Mutating a minibinder against a WYL domain-containing protein

The target is a WYL domain-containing protein from Ectothiorhodospiraceae.

Target sequence: MLHRACVQRRAIPIEYVSKRRTAAIWFSPHTLVRDVARIHFRGYGSWSDNQPGYYVDLVPSRIYRVLGNSDHSRYVGPDADKEWNERVTLTFQLNPKLPENIRKTLCLEHEENRNRTVFDTLVIPDVRRALRRYVERSLQYRFFSGSLYHIWIPDNPPDP

Starting binder sequence: MTIEEIVELVLEQADEITKNANGLEMTVIEFHPDYGNYSISYLDPKTKFKRDRFTLDIKGLLS

Modelled complex:
Amino acid sequence: MLHRACVQRRAIPIEYVSKRRTAAIWFSPHTLVRDVARIHFRGYGSWSDNQPGYYVDLVPSRIYRVLGNSDHSRYVGPDADKEWNERVTLTFQLNPKLPENIRKTLCLEHEENRNRTVFDTLVIPDVRRALRRYVERSLQYRFFSGSLYHIWIPDNPPDP
Amino acid sequence: MTIEEIVELVLEQADEITKNANGLEMTVIEFHPDYGNYSISYLDPKTKFKRDRFTLDIKGLLS
């Protein structure tokens, strides 16, 4: 299974269901990420011996089947995962259209000093670039009293 | 201790962190078998604007 392959640093041959088709992949998991909605593994995917692979995020529930035994010699680790190894600082602005009572609530949750400072910016340093979209997604919306509000607006939208 | 038991222990620790720190948005688990340890990192945007991580030494468990 993926957890074992991740701990043992072994590549595992799987059939994976994507939006388009089911594909056979030699997958080398290196990190488990759990967010609010689900888990995924980040790792190296190899679809063909004749083409270079690349790093992907795979959702375990989309594995159709395991095709064989894991293989240490095929394992490709995280050292070459550029987006995993690159760190970025994410910055967000508080949505200026938020009602004042919601802004006050957010300020009280995030006040770290006694000083009265308007809380309208959130800075999260040292985020792995590969995690950027998940962090942005997790901060974007929040329920207050059954209504969904757009809370944090990223300063630098995701690159293409 | 087997690899399976180690994985269950790490997942239980991640579950306890999430349960004890209500409102965590993300937990990241990295295994370092060459050093016999793992790390659990988390994002908590509600109580702190920063994320912290925990590094647990499991070297004695990988015998």
């Amino acid at each position: 299974m993926l957890h074992r392959a991740c701990v043992q640093r072994r590549a595992i041959p799987i059939e994976y269901v994507s939006k388009r088709r089911t594909a056979a992949i030699w997958f080398s998991p290196h990190t488990l990420v759990r967010d609010v909605a689900r888990i995924h593994f980040r790792g190296y995917g190899s679809w063909s011996d004749n083409q270079p692979g690349y790093y992907v995020d795979l959702v375990p529930s989309r594995i159709y089947r395991v095709l064989g035994n894991s293989d240490h010699s095929r394992y490709v680790g995280p050292d070459a995962d550029k987006e995993w190894n690159e760190r970025v600082t994410l910055t967000f602005q508080l949505n200026p259209k938020l009602p004042e009572n919601i802004r006050k609530t957010l300020c009280l949750e995030h006040e770290e000093n006694r000083n009265r400072t308007v809380f309208d910016t959130l800075v999260i340093p040292d985020v792995r670039r590969a995690l950027r979209r998940y962090v942005e997604r997790s901060l974007q919306y929040r329920f207050f009293s059954g209504s969904l509000y757009h809370i944090w607006i990223p300063d630098n939208p995701p690159d293409p | 201790m087997t690899i399976e038991e180690i994985v269950e222990l790490v997942l239980e620790q991640a579950d306890e962190i999430t349960k004890n720190a209500n409102g965590l948005e993300m937990t990241v688990i990295e295994f370092h078998p060459d050093y016999g340890n793992y790390s659990i990192s988390y994002l908590d945007p509600k109580t702190k604007f920063k994320r912290d991580r925990f590094t647990l030494d499991i070297k004695g468990l990988l015998s």

Every structure and outcome here is a computational prediction, with no laboratory measurement behind it.

The first variant changes the binder's A to D at position 14 and K to Q at position 46, and it ranks worse than the starting design, our initial reference. Q46 trades an unfavorable approach to target R142 for contact with E109. In the first helix, however, D14 finds no lasting partner, and neighboring D15 loses its salt bridge to target R34, a possible source of the drop.

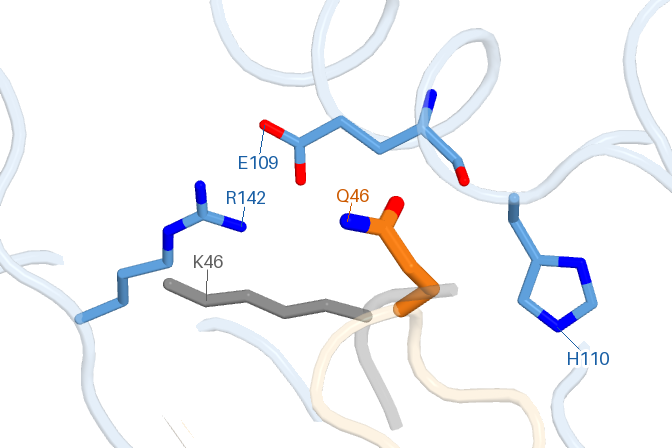
K to Q at position 46 near target E109, H110 and R142, with the old side chain gray, the new one orange and target residues blue. Dashes in these pictures mark polar contacts in a single prediction; the discussion ignores those that don't recur across predictions.

Changing E to A at position 4 and F to L at position 49 is predicted to impair binding. Alanine cannot keep the helix's salt bridge to target R4, and leucine gives up a faint strand contact with target I124. Either loss could matter.

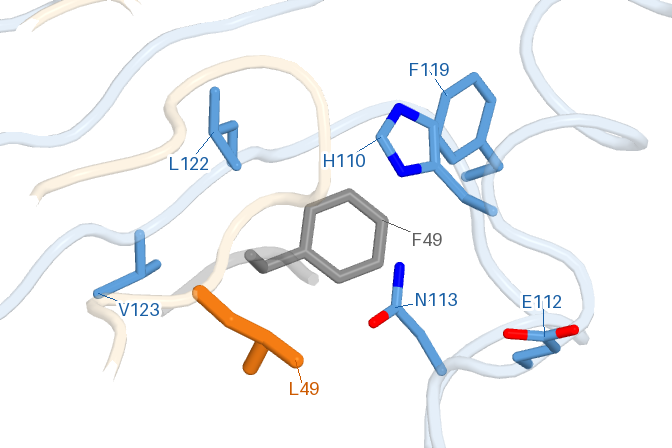
F to L at position 49, with target H110, F119, L122 and V123.

With F to G at position 31 and R to I at position 53, predicted binding is greatly reduced. No reliable complex emerges. In the reference, F31 sits on the first strand against target C6 and V7. Losing that ring may outweigh any relief from removing R53's positive charge near target R128.

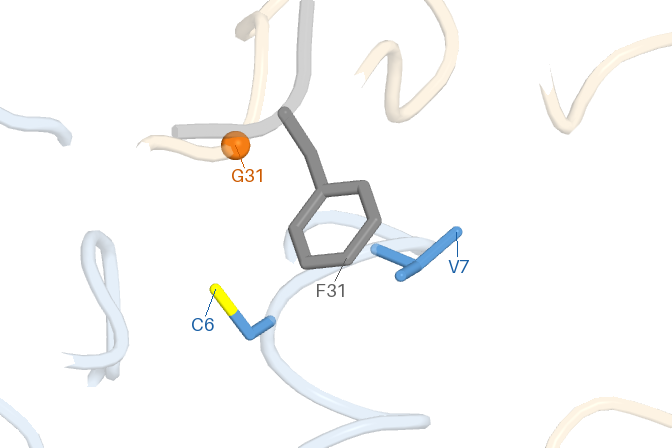
F to G at position 31, with target C6 and V7.

Next come L to F at position 24, N to D at position 37 and L to K at position 61. This variant ranks better and becomes the reference. None of the original residues holds a steady target contact, but F24, on the first strand, now reaches target L139. The added hydrophobic contact is a plausible cause, though all three mutations arrive together.

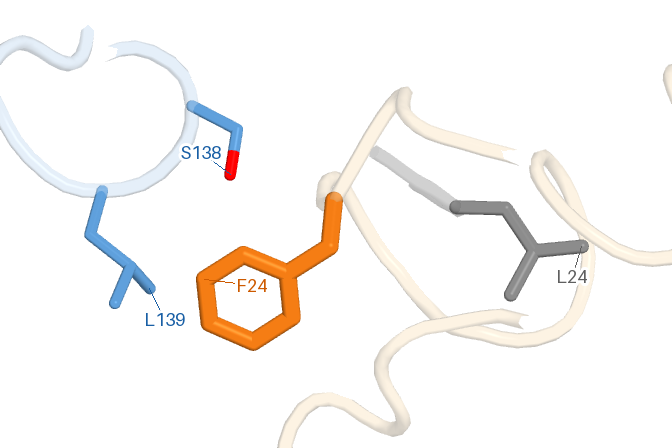
L to F at position 24, with target S138 and L139.

Mutating L to I at position 9 and T to N at position 47 is predicted to improve binding, and both are carried forward. I9 makes no lasting target contact. On the third strand, N47 keeps threonine's contacts with target H110 and L122 and adds a hydrogen bond to H110, which its longer amide side chain may favor. Binder F24 meanwhile moves from target L139 to Y141 and L148.

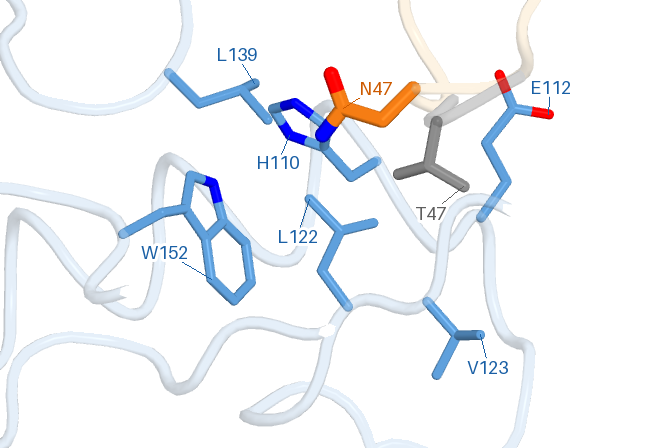
T to N at position 47, with target H110, L122, L139 and W152.

The pair I to N at position 29 and N to D at position 47 ranks far worse, with no dependable placement of the binder. Reference I29 pairs its backbone with target L32 and rests against that leucine, a setting that may disfavor a polar amide. Aspartate at 47 also replaces a hydrogen-bond donor with a negative charge.

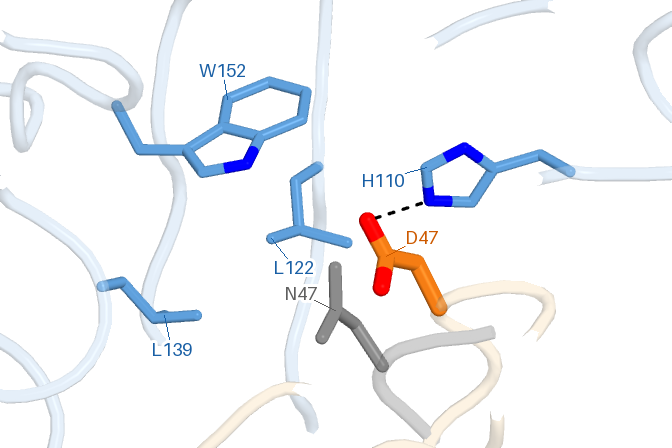
N to D at position 47, with target H110, L122, L139 and W152.

A variant combining V to G at position 7, M to D at position 26 and I to A at position 29 scores far below the reference. Its position on the target is unresolved. The mutations remove side chains that touch target H3, Y134 and V135, and L32, respectively. Putting aspartate in methionine's hydrophobic site looks costly, and glycine may also weaken the helix.

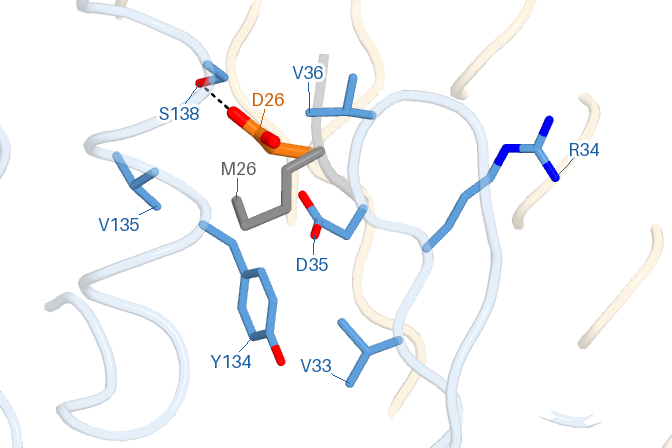
M to D at position 26, with target V33, Y134, V135 and S138.

With T to I at position 27, V to I at position 28 and N to G at position 47, the binder ranks far worse. Again there is no credible complex to inspect. Reference T27 pairs its backbone with target R34, while V28 nestles against V33 and L131. Extra bulk might disturb this strand pairing, and glycine cannot supply N47's side-chain contacts.

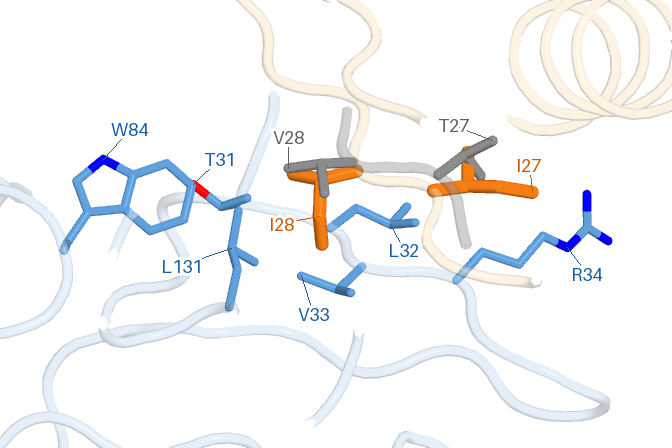
V to I at position 28 and T to I at position 27, overlaid on the reference pose, with target L32, V33, R34, W84 and L131.

Changing V to I at position 7, P to R at position 45 and I to K at position 58 is predicted to impair binding severely. I7 keeps target H3 and adds target V7, while R45, like proline, only grazes E109. K58 loses a marginal contact with target V7, and F24 leaves Y141 and L148. These shifts do not clearly explain so large a drop.

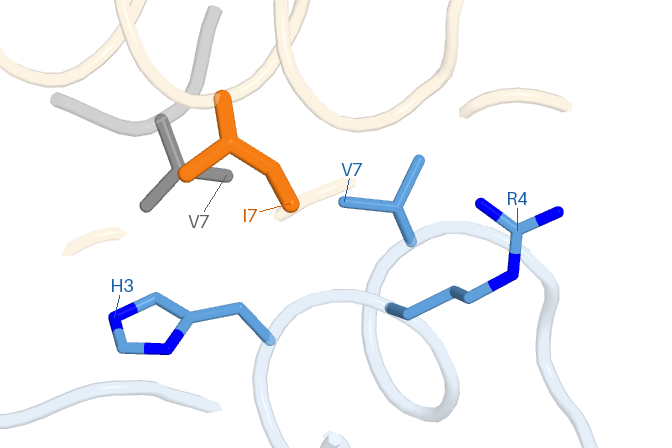
V to I at position 7, with target H3, R4 and V7.

After E to D at position 4 and L to I at position 62, predicted binding is essentially unchanged, and the reference stays. The shorter aspartate still touches target R4 but forms no salt bridge, suggesting that the bridge is dispensable here. Near the binder's end, I62 loses only a faint contact with target Q8.

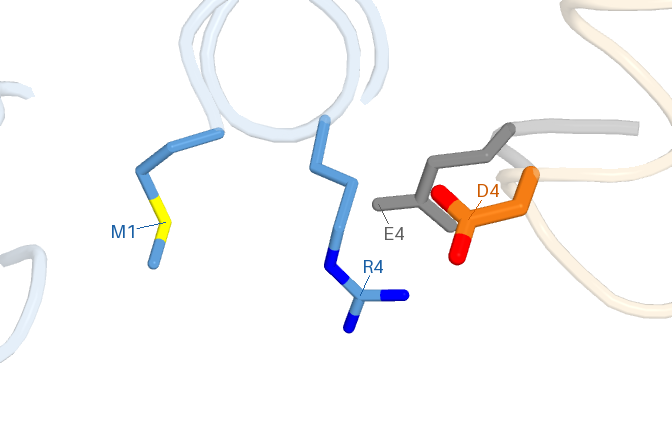
E to D at position 4, with target M1 and R4.

The variant with I to E at position 3 and S to N at position 63 scores far below the reference. I3 lies against target R4, V7 and Q8, whereas E3 hydrogen-bonds to the backbone of M1, L2 and H3. Binder E4 loses its salt bridge, F24 loses its partners, and N63 makes no steady contact. The new polar bonds may be poor compensation for the lost packing.

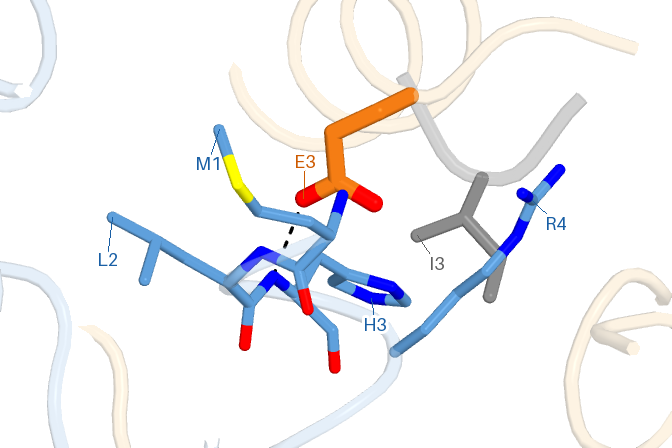
I to E at position 3, with the old binder overlaid on the new pose beside target M1, L2, H3 and R4.

Replacing P with N at position 45 and L with F at position 62 greatly reduces predicted binding. The binder has no trustworthy placement. Both original loop residues only brush the target, at E109 and Q8, so contacts offer little explanation. Proline may help shape its loop.

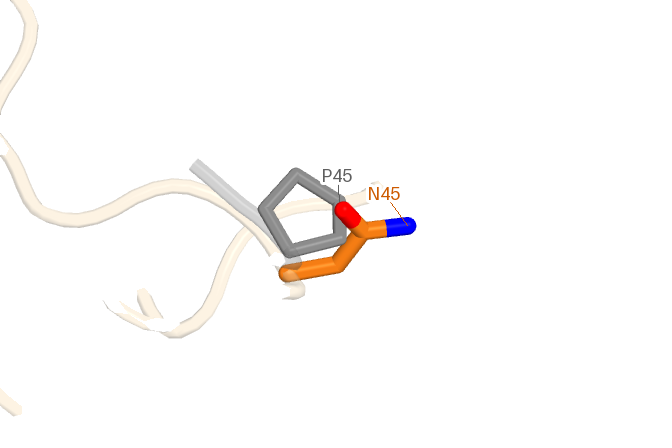
P to N at position 45, overlaid on the reference pose, with no target residue close enough to draw.

With L to F at position 11 and G to L at position 36, the variant ranks far better and becomes the reference. The helix's F11 retains contact with target L32 and R34 and extends to I39. L36, on the second strand, has no steady target contact, but could stabilize the fold by replacing a flexible glycine. The whole pose shifts, bringing binder I3 and E4 against target H3 and letting N22 hydrogen-bond to the backbone of L106. Neither mutation can take sole credit.

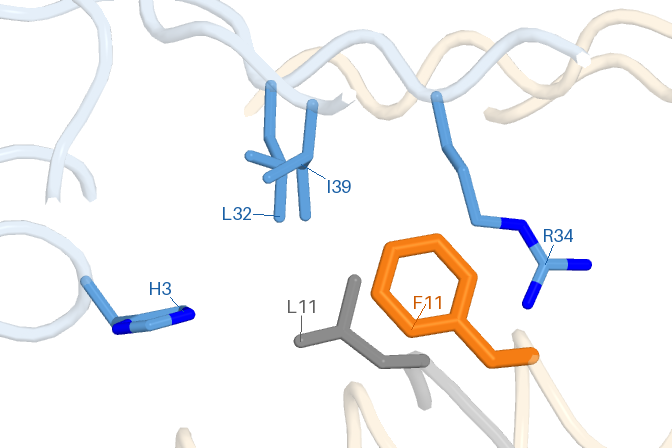
L to F at position 11, with target H3, L32, R34 and I39.

Combining F to I at position 11, I to A at position 29 and K to R at position 46 leaves predicted binding about the same, so none is kept. I11 touches only target R34, and R46 exchanges H110 for contact with E109 and a salt bridge to E112. A29 loses side-chain packing but preserves the backbone bond to target L32. Alanine is thus tolerated here, hinting that the earlier drop involving it owes more to positions 7 and 26.

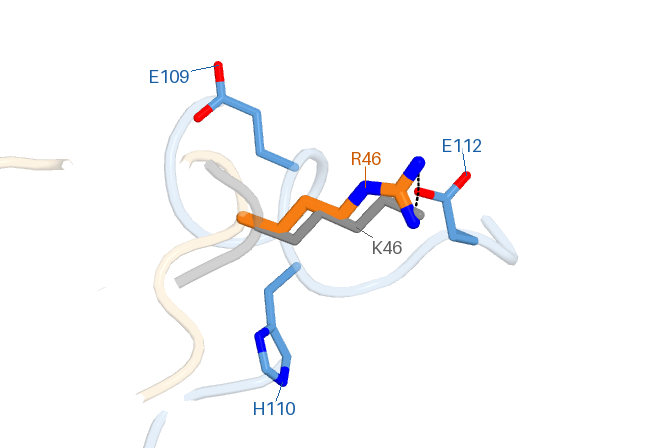
K to R at position 46, with target E109, H110 and E112.

The variant with F to W at position 11 and E to L at position 25 ranks level with the reference and is set aside. Tryptophan keeps target L32, R34 and I39 and adds a backbone hydrogen bond to R34, while L25 loosens the strand's contact with V36. The larger ring fits, with no net gain for the pair.

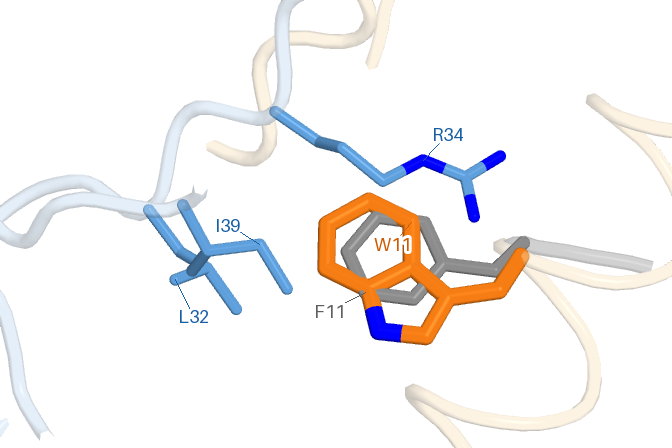
F to W at position 11, with target L32, R34 and I39.

With F to L at position 11 and V to T at position 28, predicted binding is about unchanged, and the reference stands. Threonine, shaped much like valine, keeps target V33 and W84. L11 touches only target R34. That leucine can return without a clear penalty suggests the earlier large gain does not depend on phenylalanine and may owe much to L36.

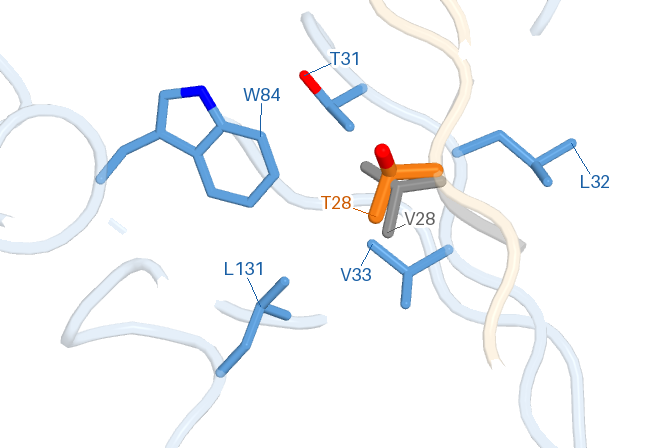
V to T at position 28, with target L32, V33, W84 and L131.

The best design overall ranks far better than the start and has a confidently predicted interface. It carries I9, F11, F24, L36, D37, N47 and K61.

Final binder sequence: MTIEEIVEIVFEQADEITKNANGFEMTVIEFHPDYLDYSISYLDPKNKFKRDRFTLDIKGKLS

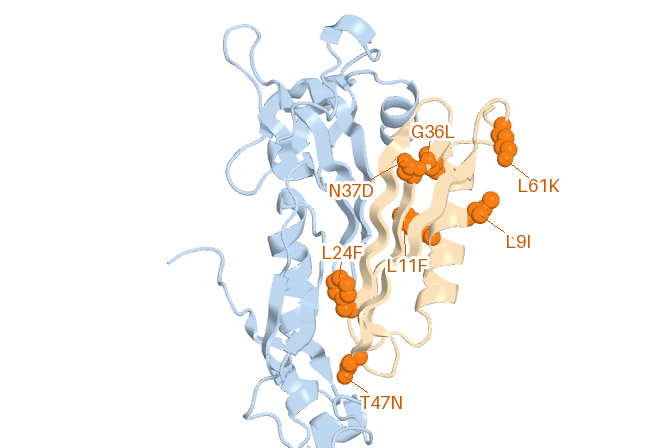
The final complex, with the target pale blue, the binder pale orange and side chains that differ from the start as orange spheres.

For this target, the predictions favor a binder strand whose backbone at positions 27, 29 and 31 pairs with target R34, L32 and H30. Hydrophobic side chains flank that pairing: F24 and M26 against the target helix bearing V135, and F31 against C6 and V7. Position 28 suits a compact valine or threonine beside target W84, and position 29 accepts isoleucine or alanine.

On the binder's helix, the predictions favor nonpolar I3 and V7 near target H3, a hydrophobic residue of flexible size at 11, and acidic D15 opposite target R34. Elsewhere, they favor a neutral polar asparagine at 47 and keeping L36 and P45, despite their scant target contact. Though seen only in combinations, the changes to avoid are acidic residues at 3, 26 or 47, glycine at 7, 31 or 47, asparagine at 29, and added bulk at 27 and 28.